Biochemist: A tryptophan sits among the helices of this site, near a run of charged and hydrophobic side chains. The target is a bacterial TipAS antibiotic-recognition domain-containing protein, and the binder is an antibody Fv.

Target: MPMAKRRRQPRRPREKSPTVSYTDPQGNVLELRERLSAATIAKIGEPPASHAASLEDAWARREEALFERLAVSWEISGLPLDDQKMLLGRYRMAAPDERAWVRRTIAEHLERHIPELT

Starting design: VH: QVQLVQSGAEVKKPGSSVKVSCKASGGNTSFARIHWVRQAPGQGLEWMGEIIFGLGIIDYNQRFKGRVTITADESTSTAYMELSSLRSEDTAVYYCARKHYIDGYVRIDIWGQGTLVTVSS VL: DIVMTQTPLSLSVTPGQPASISCRSSQSLVDSDGDSLLHWYLQKPGQSPQLLIYEASNRASGVPDRFSGSGSGTDFTLKISRVEAEDVGVYYCMQILQLPYTFGQGTKLEIK

The two are predicted to dock like this:
């Protein structure tokens, strides 16, 4: 019960990387950082430059940048992946339904935990 | 100040299409959630759909099945709603609305001024 | 689709008197956190809807304290303790528990 007794007044200091886990319909588990630093929120929140690549390219870069900053681990078929470059690579190669699930999960995560971006 | 500004009134013929714009300003708009709601004259409010900027997530009310297309231009923080195959019963004021972060909560509290679309022969 | 039913559909009130508007949903609006995802809006004549109450009972910023919301699950009430002339318009409840989001039919409030 140590965690329960601290929950009464849980004013423990914020950890550098508190996380939230999400389970997909296949039982895979994506772990995202609960928060991002104020500097990171500001940078991700910037609109794309007007001279940037096409609109579709701007969406993809922003989505992937957000995934890269949020993802901590991804357990797929019981095998954890927690290396930053491997996480981004796995996301880039994700099947369309897998990528759609991740995008909706990130949307939920932002609304609940990083509403400054919404 | 957080605002939504919509395009001006339109008069359209049956069978044509209309595209209404909704420009978001103030606060962070990068992953803004823009809802579309319409109101026929003397009638209630009807939710049409939602887009989430940055993630490209779009959800439609099935009642408009295939006639509504919602898009966005992130560089201008502008959402668009296009309604095709217009009929006289599509005459309505079309609103956009946005969730807004206030006092630790996200609420649908910011509404555009509305865009009157009149469909007549 | 979740059906939202408002009663009455029309209400005529003497200034200074209370008013009460009911909203019922065809299924529970309670989410996994135990919150009732029901909003109340006022649409004044010629204006866009404005949020009055969020999540059944929470007053939106800038809304006078004569407005209050109560209820949970499927039965919700908006109360105005003392109606003023500026309260004229149509009141809507809205559920945001599941897509498609749906509104009640509206309750038109007039001053007698």
């Amino acid at each position: 019960m140590p965690m329960a007794k601290r929950r009464r007044q849980p004013r423990r200091p914020r950890e550098k990387s508190p996380t939230v886990s999400y389970t997909d319909p296949q039982g895979n588990v994506l772990e995202l950082r609960e928060r991002l630093s104020a500097a990171t929120i500001a940078k991700i929140g910037e609109p794309p430059a007007s001279h940037a690549a096409s609109l579709e390219d701007a969406w993809a870069r922003r989505e992937e940048a957000l995934f890269e900053r949020l993802a901590v681990s991804w357990e797929i078929s019981g095998l954890p992946l927690d290396d930053q470059k491997m996480l981004l690579g796995r996301y880039r190669m994700a099947a369309p339904d897998e990528r759609a699930w991740v995008r909706r999960t990130i949307a939920e995560h932002l609304e609940r935990h990083i509403p400054e971006l919404t | 100040q957080v605002q939504l500004v919509q395009s001006g009134a339109e008069v359209k013929k049956p069978g044509s299409s209309v595209k209404v714009s909704c420009k978001a300003s103030g606060g962070n708009t990068s992953f803004a959630r823009i809802h579309w709601v319409r109101q026929a004259p003397g009638q209630g409010l009807e939710w049409m759909g939602e887009i989430i900027f940055g993630l490209g997530i779009i959800d439609y009310n099935q009642r408009f099945k295939g006639r509504v297309t919602i898009t966005a231009d992130e560089s201008t923080s502008t959402a668009y709603m296009e309604l095709s195959s217009l009929r006289s019963e599509d005459t309505a004021v079309y609103y956009c609305a946005r969730k807004h972060y206030i006092d630790g909560y996200v609420r649908i509290d910011i509404w555009g001024q509305g865009t009157l679309v009149t469909v007549s022969s | 689709d979740i059906v939202m039913t408002q009663t009455p559909l029309s209400l005529s009130v003497t200034p200074g008197q209370p008013a009460s508007i009911s909203c019922r949903s065809s299924q529970s609006l309670v989410d996994s956190d135990g919150d009732s995802l029901l909003h109340w809006y006022l649409q004044k004549p010629g204006q866009s809807p404005q949020l009055l109450i969020y999540e059944a009972s929470n007053r939106a910023s800038g809304v006078p304290d004569r407005f209050s919301g109560s209820g949970s699950g499927t039965d919700f009430t908006l109360k105005i303790s003392r109606v003023e002339a500026e309260d004229v318009g149509v009141y809507y409840c809205m559920q945001i528990l599941q897509l498609p989001y749906t509104f009640g039919q509206g309750t038109k409030l007039e001053i007698k």

How do they meet?

Structural biologist: Numbering sequentially along each chain, that tryptophan is target W59, and heavy E74 rests against it. The heavy loops make most of the other contacts. I'll mark antibody residues as heavy or light; the rest are the target's. Every structure here is computed, and each effect reflects a model's assessment of the interface, not a measurement.

Biochemist: What does heavy S30D/light D33G do?

Structural biologist: Heavy S30 hydrogen-bonds to R62 and the G45 backbone, while light D33 forms a salt bridge with R112. The candidate ranks about level with the start, which remains the working design. Those bonds go, but light D35 pairs with R112, perhaps compensating.

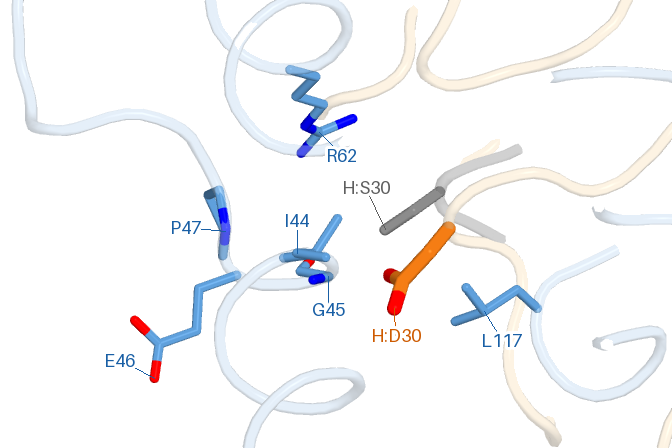
Heavy S30D near target G45 and R62, with the old side chain gray, the new one orange and target residues blue. Throughout, dashed lines are the polar contacts of just the one model drawn; only those that persist from model to model count as bonds in the text.

Biochemist: And heavy N28D/I52D?

Structural biologist: Heavy N28 lies against L117, and heavy I52 grazes A107. The pair is predicted to impair binding severely. No reliable pose emerges, so I can only suggest that two new carboxylates are costly beside hydrophobic residues.

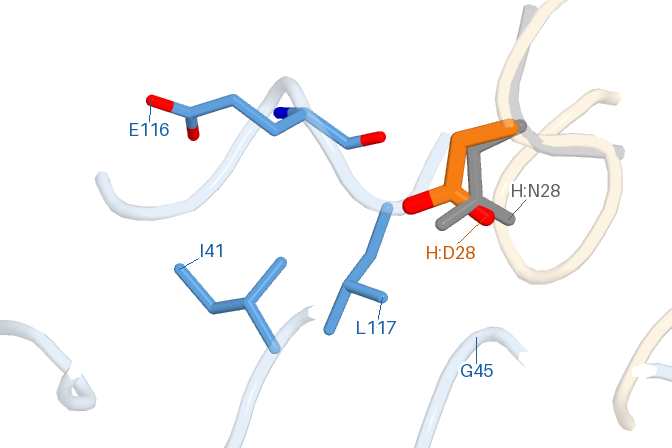
Heavy N28D, overlaid on the earlier pose, near target E116 and L117.

Biochemist: How about heavy S30V/F31Y?

Structural biologist: Next to the serine at G45, heavy F31 nestles among I44, R62, L66, L110 and L117, with a backbone hydrogen bond to L117. The ranking hardly moves, so neither mutation is kept. Valine still touches G45, and tyrosine retains L66, L110 and L117 while bonding to the I44 backbone. A similar ring seems to do much the same job.

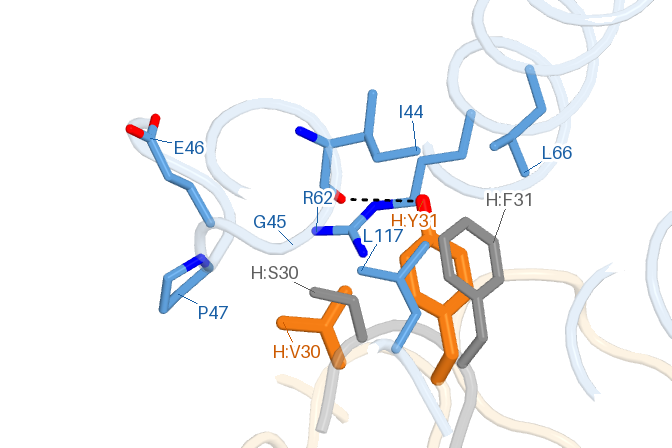
Heavy S30V/F31Y with target I44, G45, L66 and L117.

Biochemist: What happens with heavy R33Y/F53S?

Structural biologist: Heavy R33 makes a salt bridge with E111 and a hydrogen bond to the A107 backbone; heavy F53 has no consistent contact. This candidate ranks far worse and cannot be placed with confidence. Losing the charge pair is a plausible cause, though the phenylalanine might also support its loop.

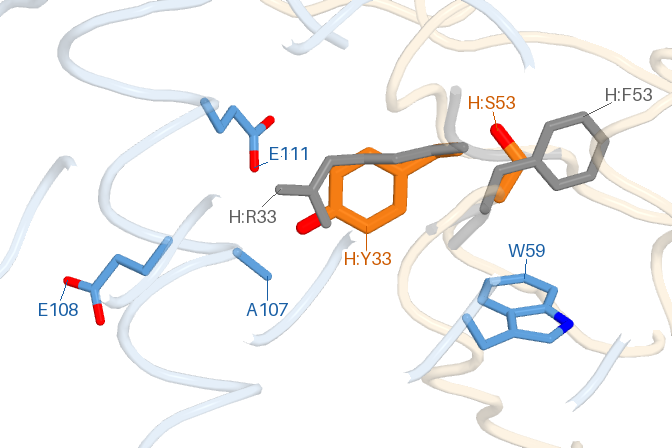
Heavy R33Y/F53S, overlaid on the earlier pose, with target W59, A107 and E111.

Biochemist: And heavy I58Q alone?

Structural biologist: Heavy I58 only brushes R104. Predicted binding is essentially unchanged, and the starting design stays. Glutamine is just as peripheral, which probably explains the indifference.

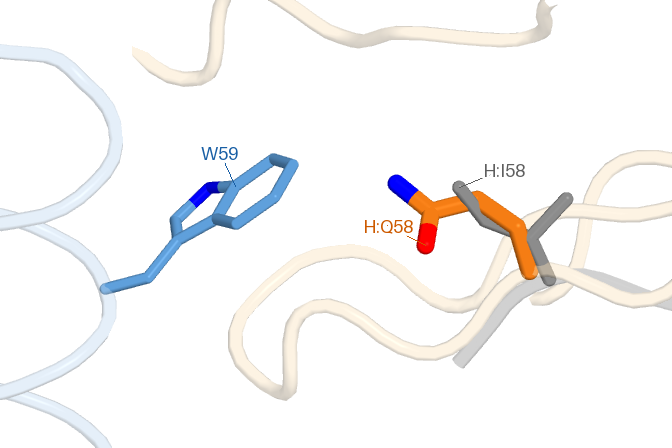
Heavy I58Q with target W59.

Biochemist: What about heavy F31V?

Structural biologist: That replaces the ring lying among L66, L110 and L117. It is predicted to impair binding greatly, leaving no dependable pose. Valine is hydrophobic too, but presumably too short to reach across the leucines as phenylalanine and tyrosine do.

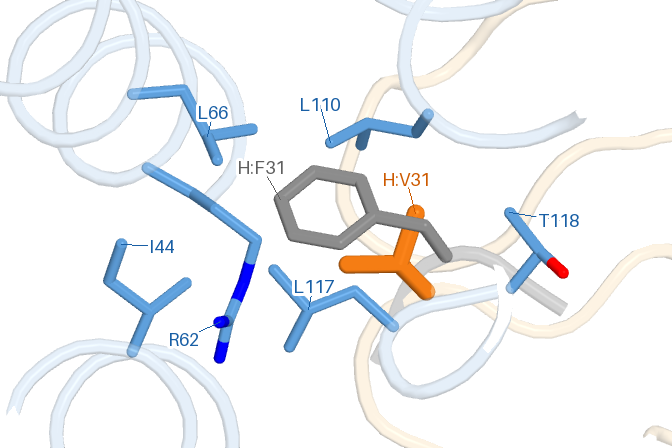
Heavy F31V among target I44, L66, L110 and L117.

Biochemist: How does heavy S30L/light D35N fare?

Structural biologist: The serine bonds to G45 and R62, while light D35 has no stable partner. The candidate ranks better and becomes the working design. Leucine rests on G45 without those bonds. The heavy G54 backbone now bonds to R62 and heavy E74 meets target L55, while heavy L55 loses R103 and I106. A shift in seating may be the benefit, but I can't credit either mutation separately.

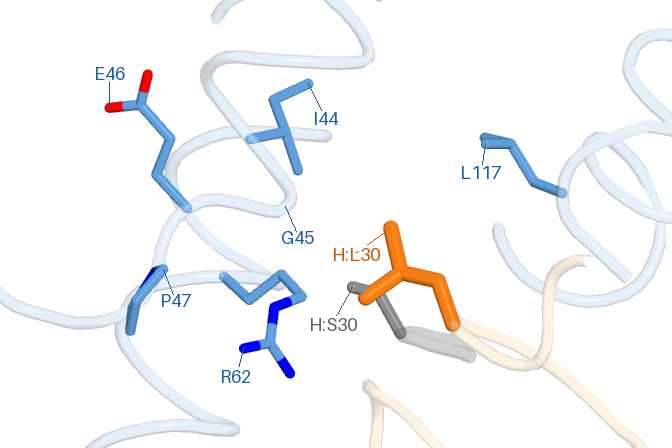
Heavy S30L beside target G45, P47 and R62.

Biochemist: From there, what does heavy N28D/R33L do?

Structural biologist: It alters the asparagine on L117 and the arginine holding A107 and E111. Predicted binding is badly impaired, with no trustworthy pose. Leucine cannot replace the salt bridge, although heavy N28D has now appeared in two poor candidates and may share the blame.

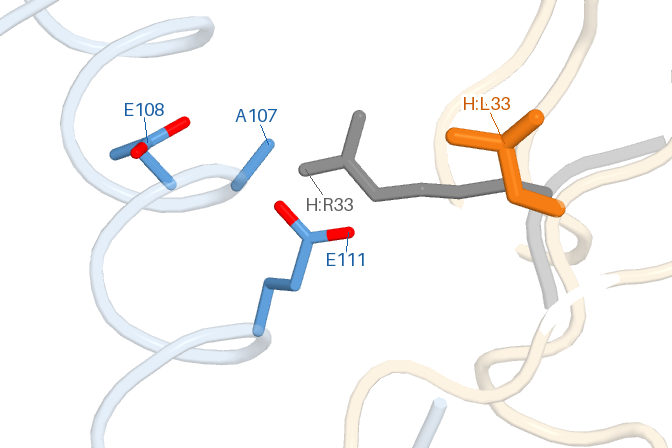
Heavy R33L, overlaid on the earlier pose, near target A107, E108 and E111.

Biochemist: And heavy G54T?

Structural biologist: This is the glycine whose backbone bonds to R62. The mutation ranks far worse on its own. The complex is too uncertain to read, but a branched side chain could crowd the interface or disfavor a turn that glycine makes easily.

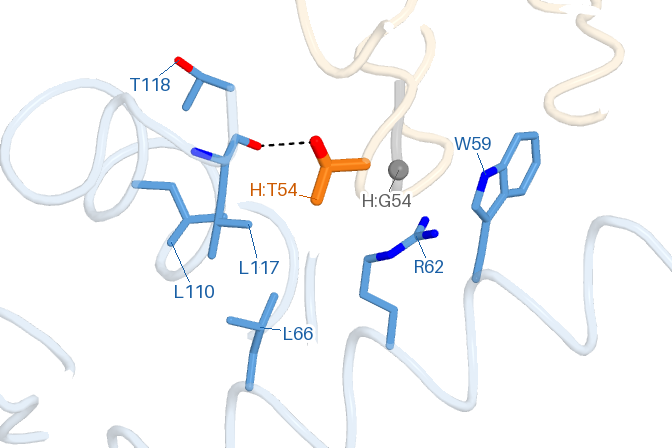
Heavy G54T with target W59, R62 and L66.

Biochemist: What of heavy L55I/D59Y?

Structural biologist: Heavy L55 now lies against E63 and A107, and heavy D59 forms a salt bridge with R104. Together the mutations are predicted to impair binding sharply, and the pose is unresolved. Tyrosine removes a complementary charge, while isoleucine branches closer to the backbone; either could matter.

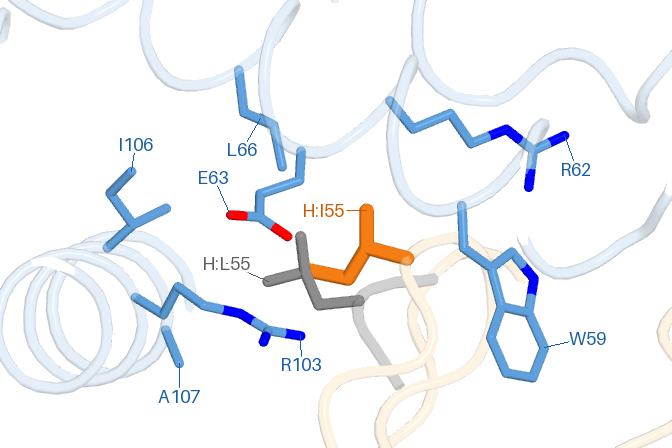
Heavy L55I near target E63, R103 and A107.

Biochemist: Suppose the mutations are heavy F31W/Y101G?

Structural biologist: In this working design, heavy F31 touches R62, T118 and the leucine cluster. Heavy Y101 lies along E111 and R112, hydrogen-bonding to the latter. The candidate ranks much worse, without a credible pose. Tryptophan may be too bulky, while glycine strips away a side chain and may loosen its loop. The effects aren't separable.

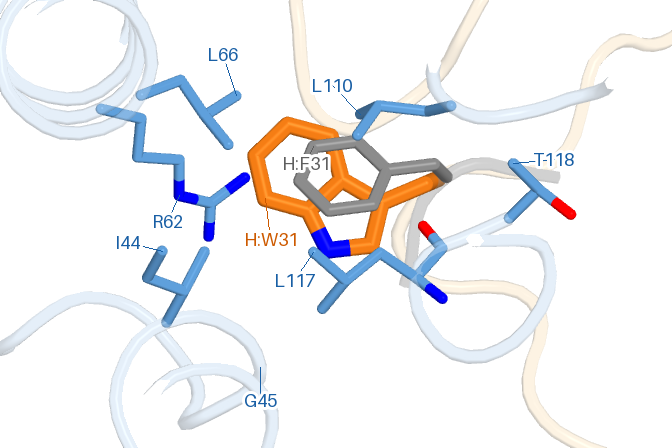
Heavy F31W amid target R62, L66, L110 and L117.

Biochemist: What does heavy A32Q do?

Structural biologist: Heavy A32 makes only glancing contact with L117 and T118. Glutamine is predicted to improve binding and joins the working design. It scarcely touches them either, but heavy T29 now settles against L117 and bonds to the backbones of both. Heavy Y101 meanwhile loses its packing against E111 and R112. I infer an indirect benefit, through how the first heavy loop meets the end of the target chain.

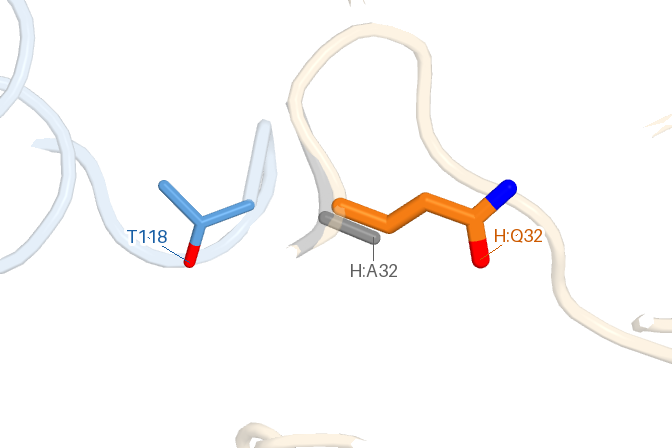
Heavy A32Q beside target T118.

Biochemist: And heavy Y101R?

Structural biologist: The tyrosine now leans on P115. This candidate ranks about the same and isn't carried forward. Arginine lies against E111 and R112, where attraction to the glutamate may be offset by repulsion from the like charge. Elsewhere, heavy F31 gains T118 and heavy V106 loses E111.

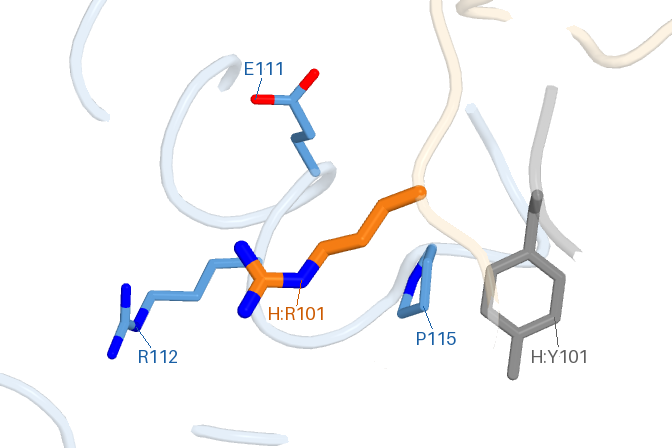
Heavy Y101R near target E111, R112 and P115, with the old binder overlaid on the new pose.

Biochemist: How about heavy R33N/L55Y?

Structural biologist: Both original residues meet A107, with the arginine also holding E111 and the leucine touching E63. The ranking is far worse, and no pose is reliable. Asparagine lacks arginine's reach and charge, and tyrosine may not fit the leucine's space. Every replacement of heavy R33 has fared poorly, though always alongside another mutation.

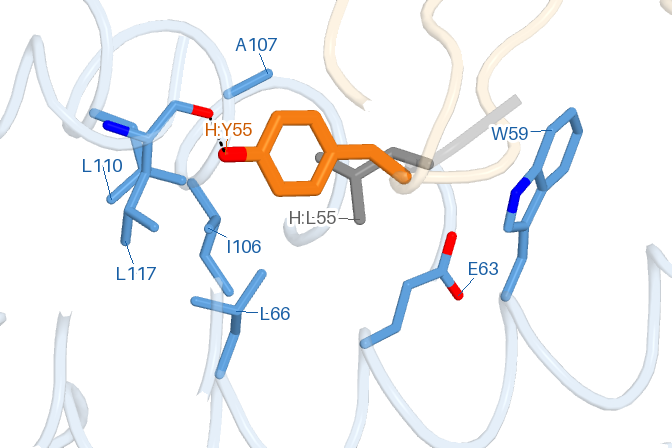
Heavy L55Y with target E63, L66 and A107.

Biochemist: What happens with heavy L55H/G56Y?

Structural biologist: Beside that leucine on E63 and A107, heavy G56 just skims W59. The pair is predicted to impair binding markedly. Yet histidine keeps both contacts and hydrogen-bonds to E63, tyrosine rests on W59, and both backbones bond to R103. However, heavy T29 loses its hold on L117 and T118, so the local gains may come at the expense of the fit elsewhere.

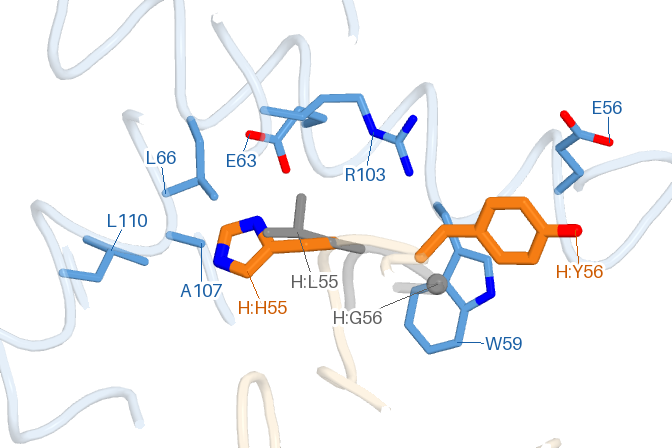
Heavy L55H/G56Y near target W59, E63, R103 and A107.

Biochemist: And heavy I52W/G54R?

Structural biologist: The isoleucine only just reaches A107, and the glycine backbone bonds to R62. This ranks far worse, with no convincing placement. Both mutations add bulk, and arginine could bring positive charge near R62. Together with the threonine result, it suggests that heavy position 54 has little tolerance for a side chain.

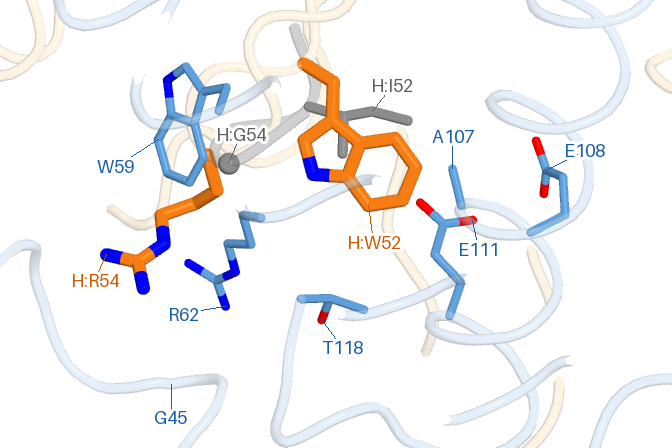
Heavy I52W/G54R with target W59, R62, A107 and E111.

Biochemist: What about heavy I57F/I58Y?

Structural biologist: Heavy I57 sits against R103 and R104, and heavy I58 grazes R104. Predicted binding is greatly impaired. Phenylalanine keeps R103 but trades R104 for A107, while tyrosine finds no lasting contact. Heavy L55 loses A107, and heavy E74 leaves target L55. The new phenylalanine may displace the neighboring leucine, though the tyrosine could contribute too.

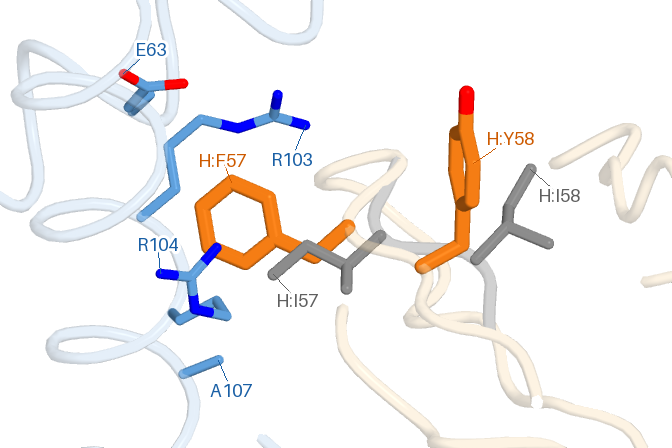
Heavy I57F/I58Y near target R103, R104 and A107.

Biochemist: Which design comes out best overall?

Structural biologist: The one carrying heavy S30L/A32Q and light D35N. It ranks far better than the start, and its interface is predicted with confidence.

Final design: VH: QVQLVQSGAEVKKPGSSVKVSCKASGGNTLFQRIHWVRQAPGQGLEWMGEIIFGLGIIDYNQRFKGRVTITADESTSTAYMELSSLRSEDTAVYYCARKHYIDGYVRIDIWGQGTLVTVSS VL: DIVMTQTPLSLSVTPGQPASISCRSSQSLVDSDGNSLLHWYLQKPGQSPQLLIYEASNRASGVPDRFSGSGSGTDFTLKISRVEAEDVGVYYCMQILQLPYTFGQGTKLEIK

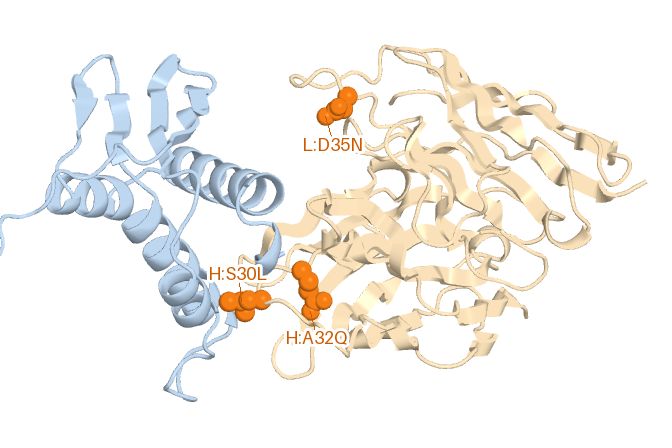
The whole final complex, with the target pale blue, the binder pale orange, and heavy S30L/A32Q and light D35N as orange spheres.

Biochemist: So what does this target want from a binder?

Structural biologist: The predictions favor a phenylalanine-sized ring at heavy 31, against L66, L110 and L117, and glycine at heavy 54, with its backbone bonded to R62. Single mutations support both. They also favor glutamine at heavy 32, apparently because it helps heavy T29 engage the backbones of L117 and T118.

Paired mutations give less certain support to complementary charges, with heavy R33 facing E111 and heavy D59 facing R104, and to aliphatic side chains at heavy 55 and 57, along the helix bearing R103 and A107. Leucine at heavy 30 is favored together with light N35, and serine's hydrogen bonds there seem dispensable. The modelled salt bridges from heavy E74 to R62 and heavy K99 to E111 are untested.

There is some latitude for glutamine at heavy 58 or arginine at heavy 101. The predictions argue against shrinking heavy 31, adding a side chain at heavy 54, removing the charges at heavy 33 and 59, or crowding the second heavy loop with aromatic rings, even when those rings make new contacts.